Mutations in an antibody Fv designed against the mRNA interferase RelE/StbE

The starting design was an antibody Fv modelled against the mRNA interferase RelE/StbE from Streptosporangiales, whose sequence here may represent one domain of the protein. All structures and binding outcomes came from prediction, and none was measured experimentally.

Target sequence: MSFHLEWERLARQAYDQIPPDKRLPVADAVIKLMIEGIPDAAEPGEDGRWSIRAGEYILVFVEHELDIYLIAIEAA

Starting design: VH: EVQLQQSGAELVKPGASVKLSCTASGFTSEYSSSHWVKQRPEQGLEWIGRIDYRDGDTKYDPKFQGKATITADTSSNAAYLQLSSLTSEDTAVYFCARDLSRTNYWGQGTLVTVSS VL: DIVLTQSPASLAVSLGQRATISCRASESLLSNGKDNLHWYQQKPGQPPKLLIYRVSTLASGIPTRFSGSGSRTDFTLTINPVEADDVATYYCQQDKDSTWAFGGGTKLEIK

Structure prediction before any mutation:
């Protein structure tokens, strides 16, 4: 009973470069996207993109055809 | 500003075909689909179908299979609706809509009049 | 094939009063833990405008006098208080399984 979430290549690559001791807030935010879709705390951006803060990082994502696409992970 | 601009009104004869266009401006995203909706005079909204910009997949309401063909051109940020074998039942306003996460945008509508 | 049934077909309400519009789906609209039922407003000569996303989330710029509720198959749009600008036709719409269906519409008038 959760959203399917696709990792786009750049988001996956960015996640793999996060130091392991800083990954937990990011992993937790990804799970939140899978449960909630677009969370109430998300901020709208351009081109249908949304963002949420996860520790020292920002997750950038969209909803498309009832799936979540994680597009980027950026330094906050 | 996001805008969907539809092609102009059409006056066509029964049996002909018509191709309507809907061009988006003010955004660029592959994570969207274009939908087409029919509204006959003083009637409700009827979904025709949609095309997914990521993979070109189309889905149609069964009532419009064989009547409608939806295509897209991602390089021009446009979607198209072709209607074939026109009859008076096809006289309507045709709207395009572009969904984009929690938001959708609508064109102004294109009137198609089928008259002998 | 999901059928949406709206009631009433038309509704006349005094300014400042409450309007309530019902939408019933032929099957549950639940997917991914969310009910995929949306509400639109359409004024004559204009395209439809999204009012409420997934039952109860107001679209950007929509006043809080619009609200939605319901789950699974039974949904309600409430306008309280009704203002003159609310004269329009209201449609429920579902997008479960990436296809759309609309209800038959409810025409709201001021009496």

Residues are numbered sequentially along each chain; those marked VH or VL belong to the binder, and all others to the target. The Fv sat across the target's strands and their adjoining loops. In CDR-H1, VH Y31 hydrogen-bonded to E8 and lay against V62, H64, Y69 and I71, while VH F27 and VH T28 met D47. In CDR-H2, VH R54 formed a salt bridge with E8. In CDR-H3, VH L100 rested on D47 and G48, VH S101 hydrogen-bonded to the backbone of G48 and E63, and VH R102 lay along I38 and W50. CDR-L1 covered the target's N-terminus, and VL R54 paired with E63. Around the acidic E65 stood VH S33, VH R50 and VL S98, along with the similarly charged VH D52 and VH D99.

Each design was made from the baseline, meaning the best design up to that point, and compared with it.

Design 1, VH S33M/R102L with VL G33L, ranked far worse, and the model could not place it reliably on the target. Methionine could not be expected to reproduce the hydrogen bond from VH S33 to E65, and leucine lacks the reach and charge of VH R102. VL G33 had only brushed M1. No single mutation could be blamed.

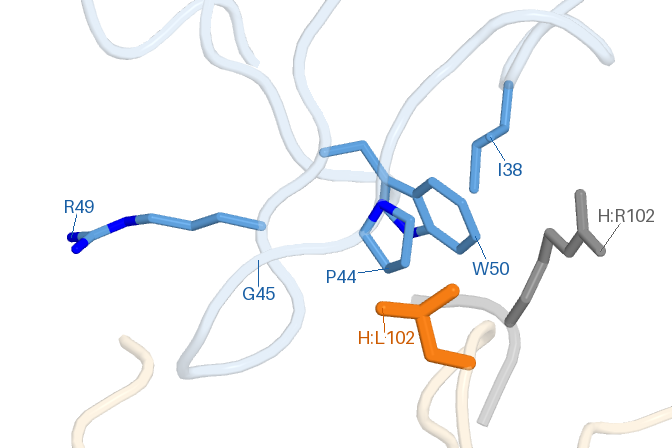
VH R102L overlaid on the baseline pose near I38 and W50, with the old side chain in gray, the new one in orange and target residues in blue. Each close-up shows one of several predicted models, with close polar atoms joined by dashes; the description keeps to bonds found in a majority of the models.

Design 2, VH T28G/R54E/L100R, was much less likely to bind, by the model, and had no dependable pose. VH R54E put a negative charge where arginine had paired with E8, a plausible source of repulsion. VH L100R replaced a compact hydrophobic group beside G48 with a long charged one, and glycine may have loosened the backbone at VH 28 that bonded to D47.

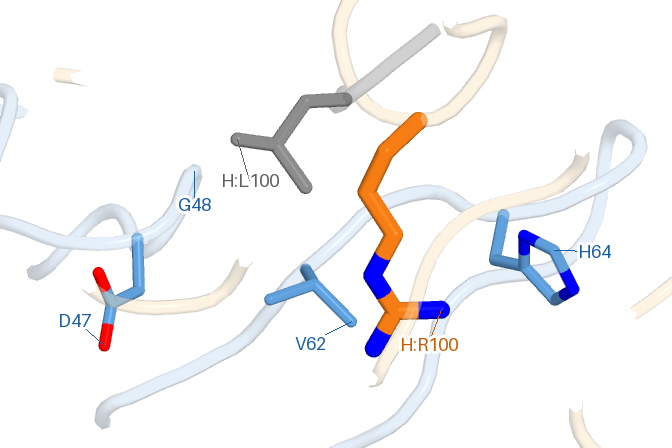
VH L100R overlaid on the baseline pose beside D47, G48, V62 and H64.

Design 3 combined VH T28R/S101G with VL S98P and ranked better, becoming the baseline. VH R28 kept the backbone hydrogen bond to D47. VH G101 gave up the serine's bonds to G48 and E63, and VL P98 rested against E65 instead of hydrogen-bonding to it. VH D52 gained packing with H64, but VH F27 and VH L100 lost theirs with the D47 loop. These contacts, mostly losses, did not explain the improvement.

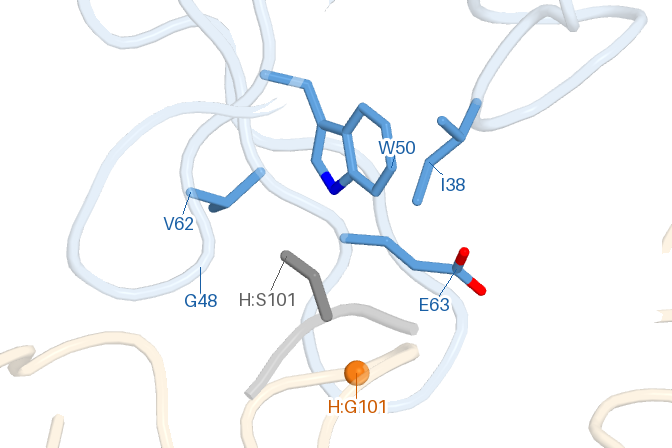
VH S101G with G48, W50, V62 and E63.

Design 4, VH N104D with VL N32R/N36Q, ranked far lower and yielded no trustworthy complex. VL N32 had lain against S2 and F3 and bonded to the L66 backbone, whereas VL N36 only grazed L66. VH N104 had no steady contact, so any harm from aspartate would probably have come through loop shape or added negative charge near an acidic surface.

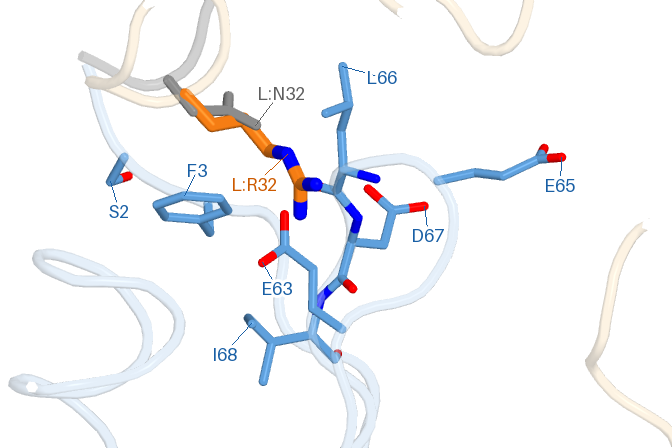
VL N32R overlaid on the baseline pose near S2, F3, L66 and D67.

Design 5, VH G101S with VL N32R/N36Q, ranked about level with the baseline, which was retained. VH S101 recovered its bonds to G48 and E63, and VH F27 and VH L100 returned to the D47 loop. VL R32 kept the asparagine's contacts, extended to H4 and formed a salt bridge with D67, while VL Q36 settled against L66. The added contacts brought no net gain. Because both VL mutations were tolerated here, VH N104D became the likelier cause of the drop in design 4, although the two designs also differed at VH 101.

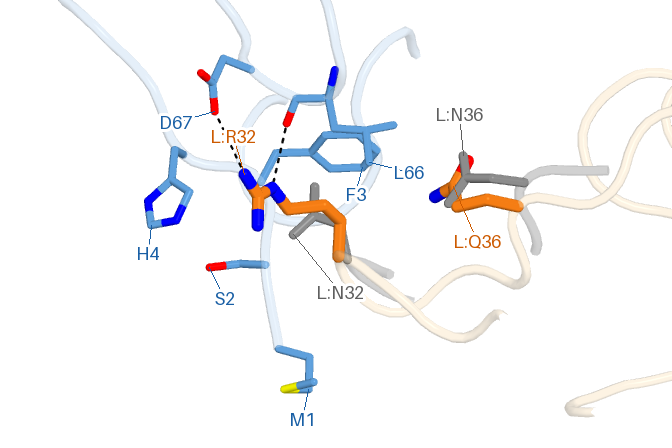
VL N32R/N36Q with S2, F3, H4, L66 and D67.

Design 6, VH F27E/Y31A with VL S31R, was expected to be a much weaker binder, and its placement was uncertain. Alanine removed both the ring that covered V62, H64, Y69 and I71 and the hydroxyl that bonded to E8, making VH Y31A the most obvious suspect. VH F27E also brought an acid close to D47, and VL S31 had been only lightly in touch with L66.

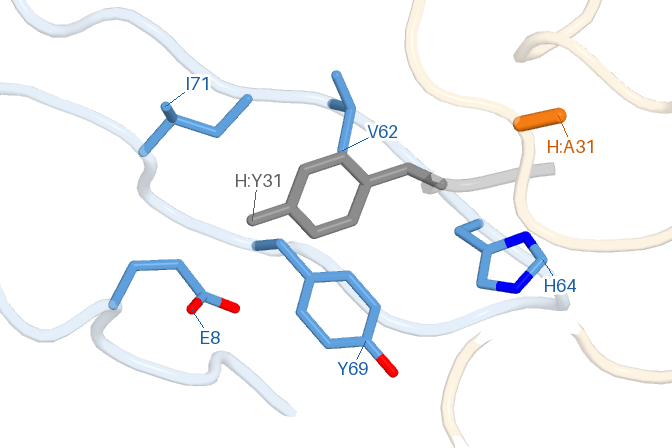
VH Y31A overlaid on the baseline pose among E8, V62, H64, Y69 and I71.

Design 7, VH D52I/G101S with VL N32R, was predicted to bind more tightly and was carried forward. VH I52 lost the aspartate's hydrogen bond to H64 but still lay against that residue, and no longer held a negative charge near E65. VH S33 switched its hydrogen bond from E65 to H64. VH S101 again bonded to the backbone of G48 and E63, and VL R32 paired with D67, although VH E30 now lay near the like-charged E8. Design 5 had shared VH G101S and VL N32R without improving, which suggested a benefit from VH D52I, with the caveat that it had also carried VL N36Q.

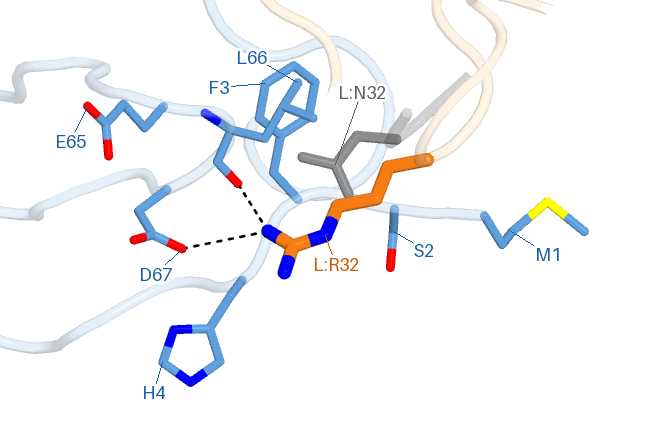
VL N32R with S2, H4, L66 and D67.

Design 8, VH I52D/N104T with VL R32K, ranked worse. VL K32 reproduced the arginine's contacts, including the D67 salt bridge, and VH T104 stayed clear of the target. VH D52 regained its bond to H64, but both it and VH D99 now sat close to E65. VH S33 turned back to E65, and VH L100 lost contact with V62 and H64. This fitted the inference that acid at VH 52 cost more than its hydrogen bond returned.

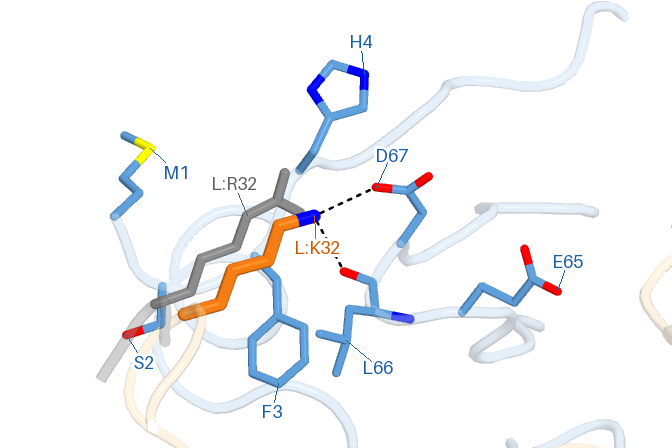
VL R32K with S2, L66 and D67.

Design 9, VH E30I/Y53W with VL K34L, ranked higher and became the baseline. VH E30I removed the negative charge near E8, though neither VH I30 nor VH W53 touched the target steadily. VL L34 lay against S2 and F3, where lysine had met F3 and E36; leucine plausibly suited the phenyl ring of F3. VH R54 gained a salt bridge with E6, and VH R102 moved from W50 to E63 and the E36 backbone. E65 lost its contacts with VH R50 and VL P98. The gain could not be assigned to one mutation.

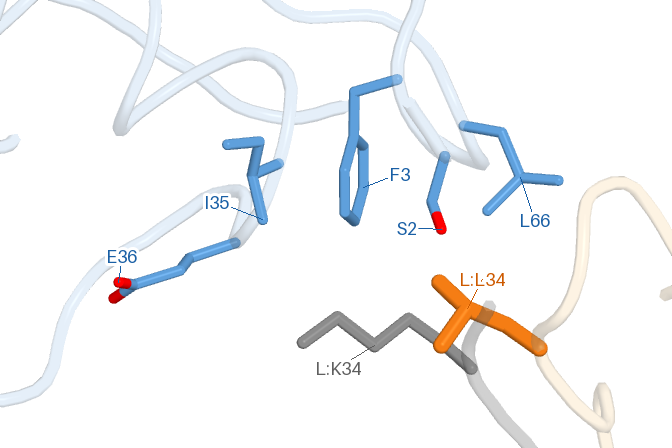
VL K34L with S2, F3 and E36.

Design 10, VH Y31N/R102Q with VL R32N, was far less likely to bind, by the model, which found no convincing arrangement. Asparagine at VH 31 could still hydrogen-bond in principle but was too small to cover V62, Y69 and I71. Glutamine at VH 102 could not keep the salt bridge to E63. VL N32 had been compatible with earlier complexes, so the VH mutations were the likelier causes.

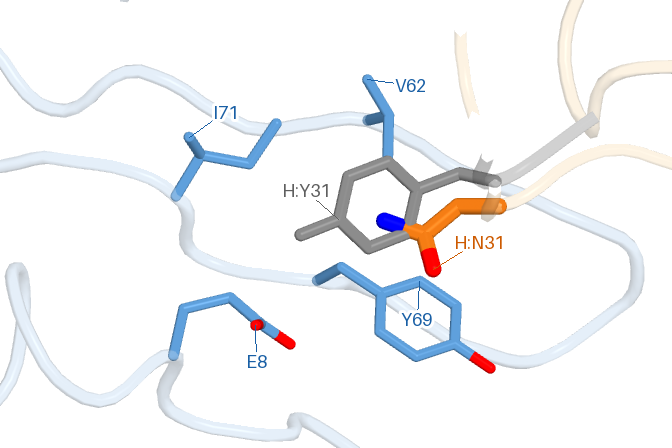
VH Y31N overlaid on the baseline pose among E8, V62, Y69 and I71.

Design 11, VH S29N/Y31T/S101W, ranked far worse and could not be positioned with confidence. The aromatic ring at VH 31 was again removed, and tryptophan probably crowded the space where VH S101 approached the backbone of G48 and E63. VH S29 had made only slight contact with D47.

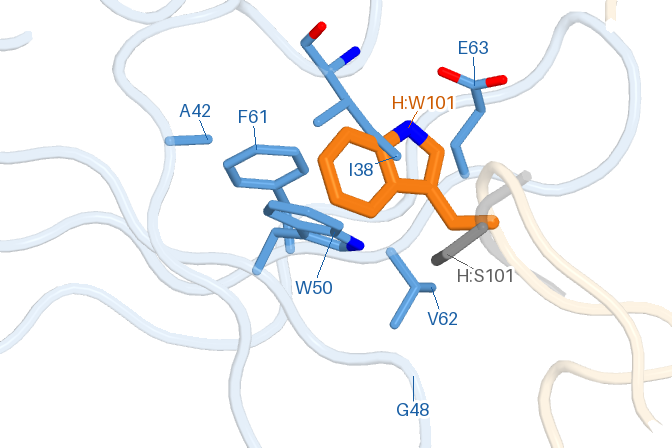
VH S101W overlaid on the baseline pose near G48, W50 and E63.

Design 12, VH F27H/R54S with VL R54S, was predicted to bind much more weakly and lacked a reliable pose. The serines removed the charges that had paired with E6 and E8 from VH and with E63 from VL, and were too short to preserve the arginines' packing against Y69 and F3. VH F27H also altered the ring next to D47.

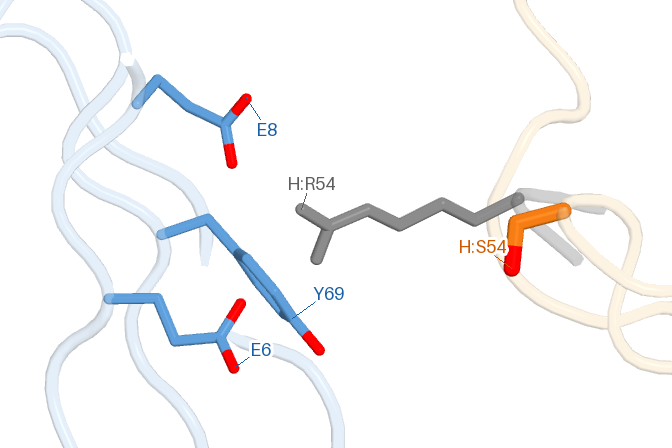
VH R54S overlaid on the baseline pose beside E6, E8 and Y69.

Design 13, VH R28N with VL R32G/L34K, ranked far lower, although a complex was still modelled. VH N28 kept the backbone bond to D47. VL G32 only skimmed S2 and L66, where arginine had lain against both and hydrogen-bonded to S2, and VL K34 touched F3 but not S2. VH R102 gained a bond to the I38 backbone, while VH R54 lost E6. A looser hold on the N-terminus was a reasonable explanation.

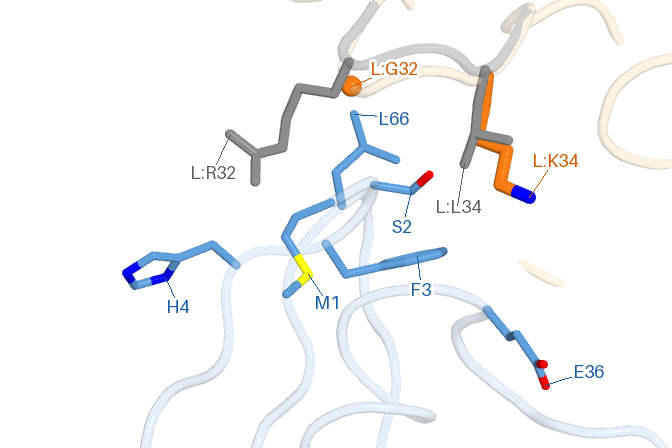
VL R32G/L34K with S2, F3, E36 and L66.

Design 14, VH S33Q with VL R32S/Y53R, was expected to be a far weaker binder, with no well-defined placement. Glutamine may have been too long for the position where VH S33 bonded to H64, and serine at VL 32 was unlikely to span S2 and L66. The framework residue VL Y53 had been only marginally in contact with E63 and E65, and a positive charge there did not rescue the combination.

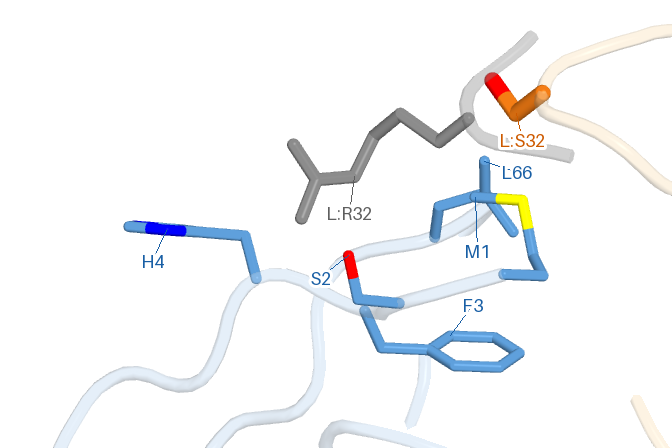
VL R32S overlaid on the baseline pose near S2, F3 and L66.

Design 15, VH S33N/I52Q/L100F, ranked far worse while keeping a modelled interface. VH N33 hydrogen-bonded to E65 rather than H64, and VH Q52 made no steady contact. VH F100 retained G48 but lost V62 and H64, and its neighbor VH S101 let go of G48, suggesting that the larger ring displaced the loop. VH D99 gained a bond to H64 but came close to E65, and VH R54 lost its salt bridge with E6.

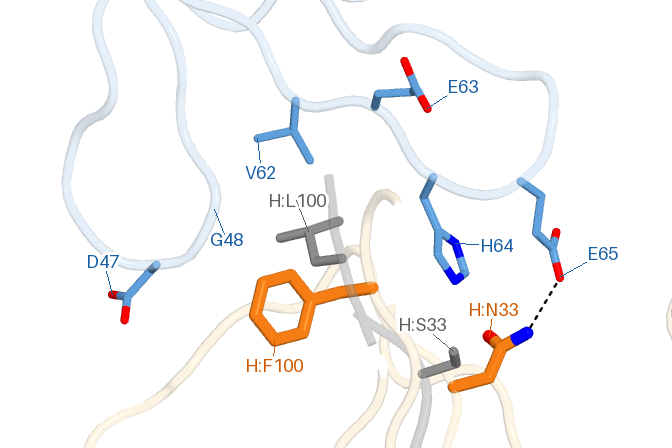
VH S33N/L100F with G48, V62, H64 and E65.

Design 9 was the best overall, ranking far better than the starting design with a confidently predicted interface. It carried VH T28R/E30I/D52I/Y53W and VL N32R/K34L/S98P, with VH 101 restored to serine.

Final design: VH: EVQLQQSGAELVKPGASVKLSCTASGFRSIYSSSHWVKQRPEQGLEWIGRIIWRDGDTKYDPKFQGKATITADTSSNAAYLQLSSLTSEDTAVYFCARDLSRTNYWGQGTLVTVSS VL: DIVLTQSPASLAVSLGQRATISCRASESLLSRGLDNLHWYQQKPGQPPKLLIYRVSTLASGIPTRFSGSGSRTDFTLTINPVEADDVATYYCQQDKDPTWAFGGGTKLEIK

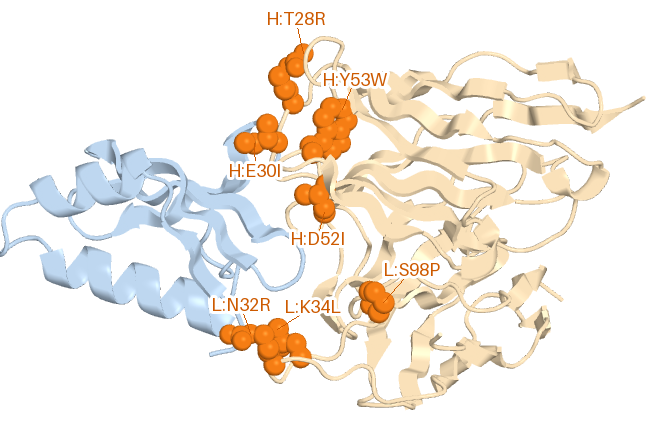
The whole final complex, with the target in pale blue, the binder in pale orange and the side chains that differ from the start as orange spheres.

Since mutations were always tested in groups, the preferences at individual positions remain inferences. The predictions favored tyrosine at VH 31, covering V62, Y69 and I71 while bonding to E8, and arginines at VH 54, VH 102 and VL 54 to meet the acidic E6, E8 and E63. They favored small side chains at VH 33 beside H64 and at VH 101 against the target backbone, with leucine at VH 100 fitting among G48, V62 and H64. At the N-terminus, the preferred combination was arginine at VL 32, reaching S2 and L66, and leucine at VL 34 against F3. Designs fared better with isoleucine in place of the acids at VH 30 and VH 52, even as polar contacts to E65 were lost. The changes to avoid, by these predictions, were adding negative charge near the target's acidic residues, shrinking VH Y31 or the interface arginines, and adding bulk at VH 33, VH 100 or VH 101.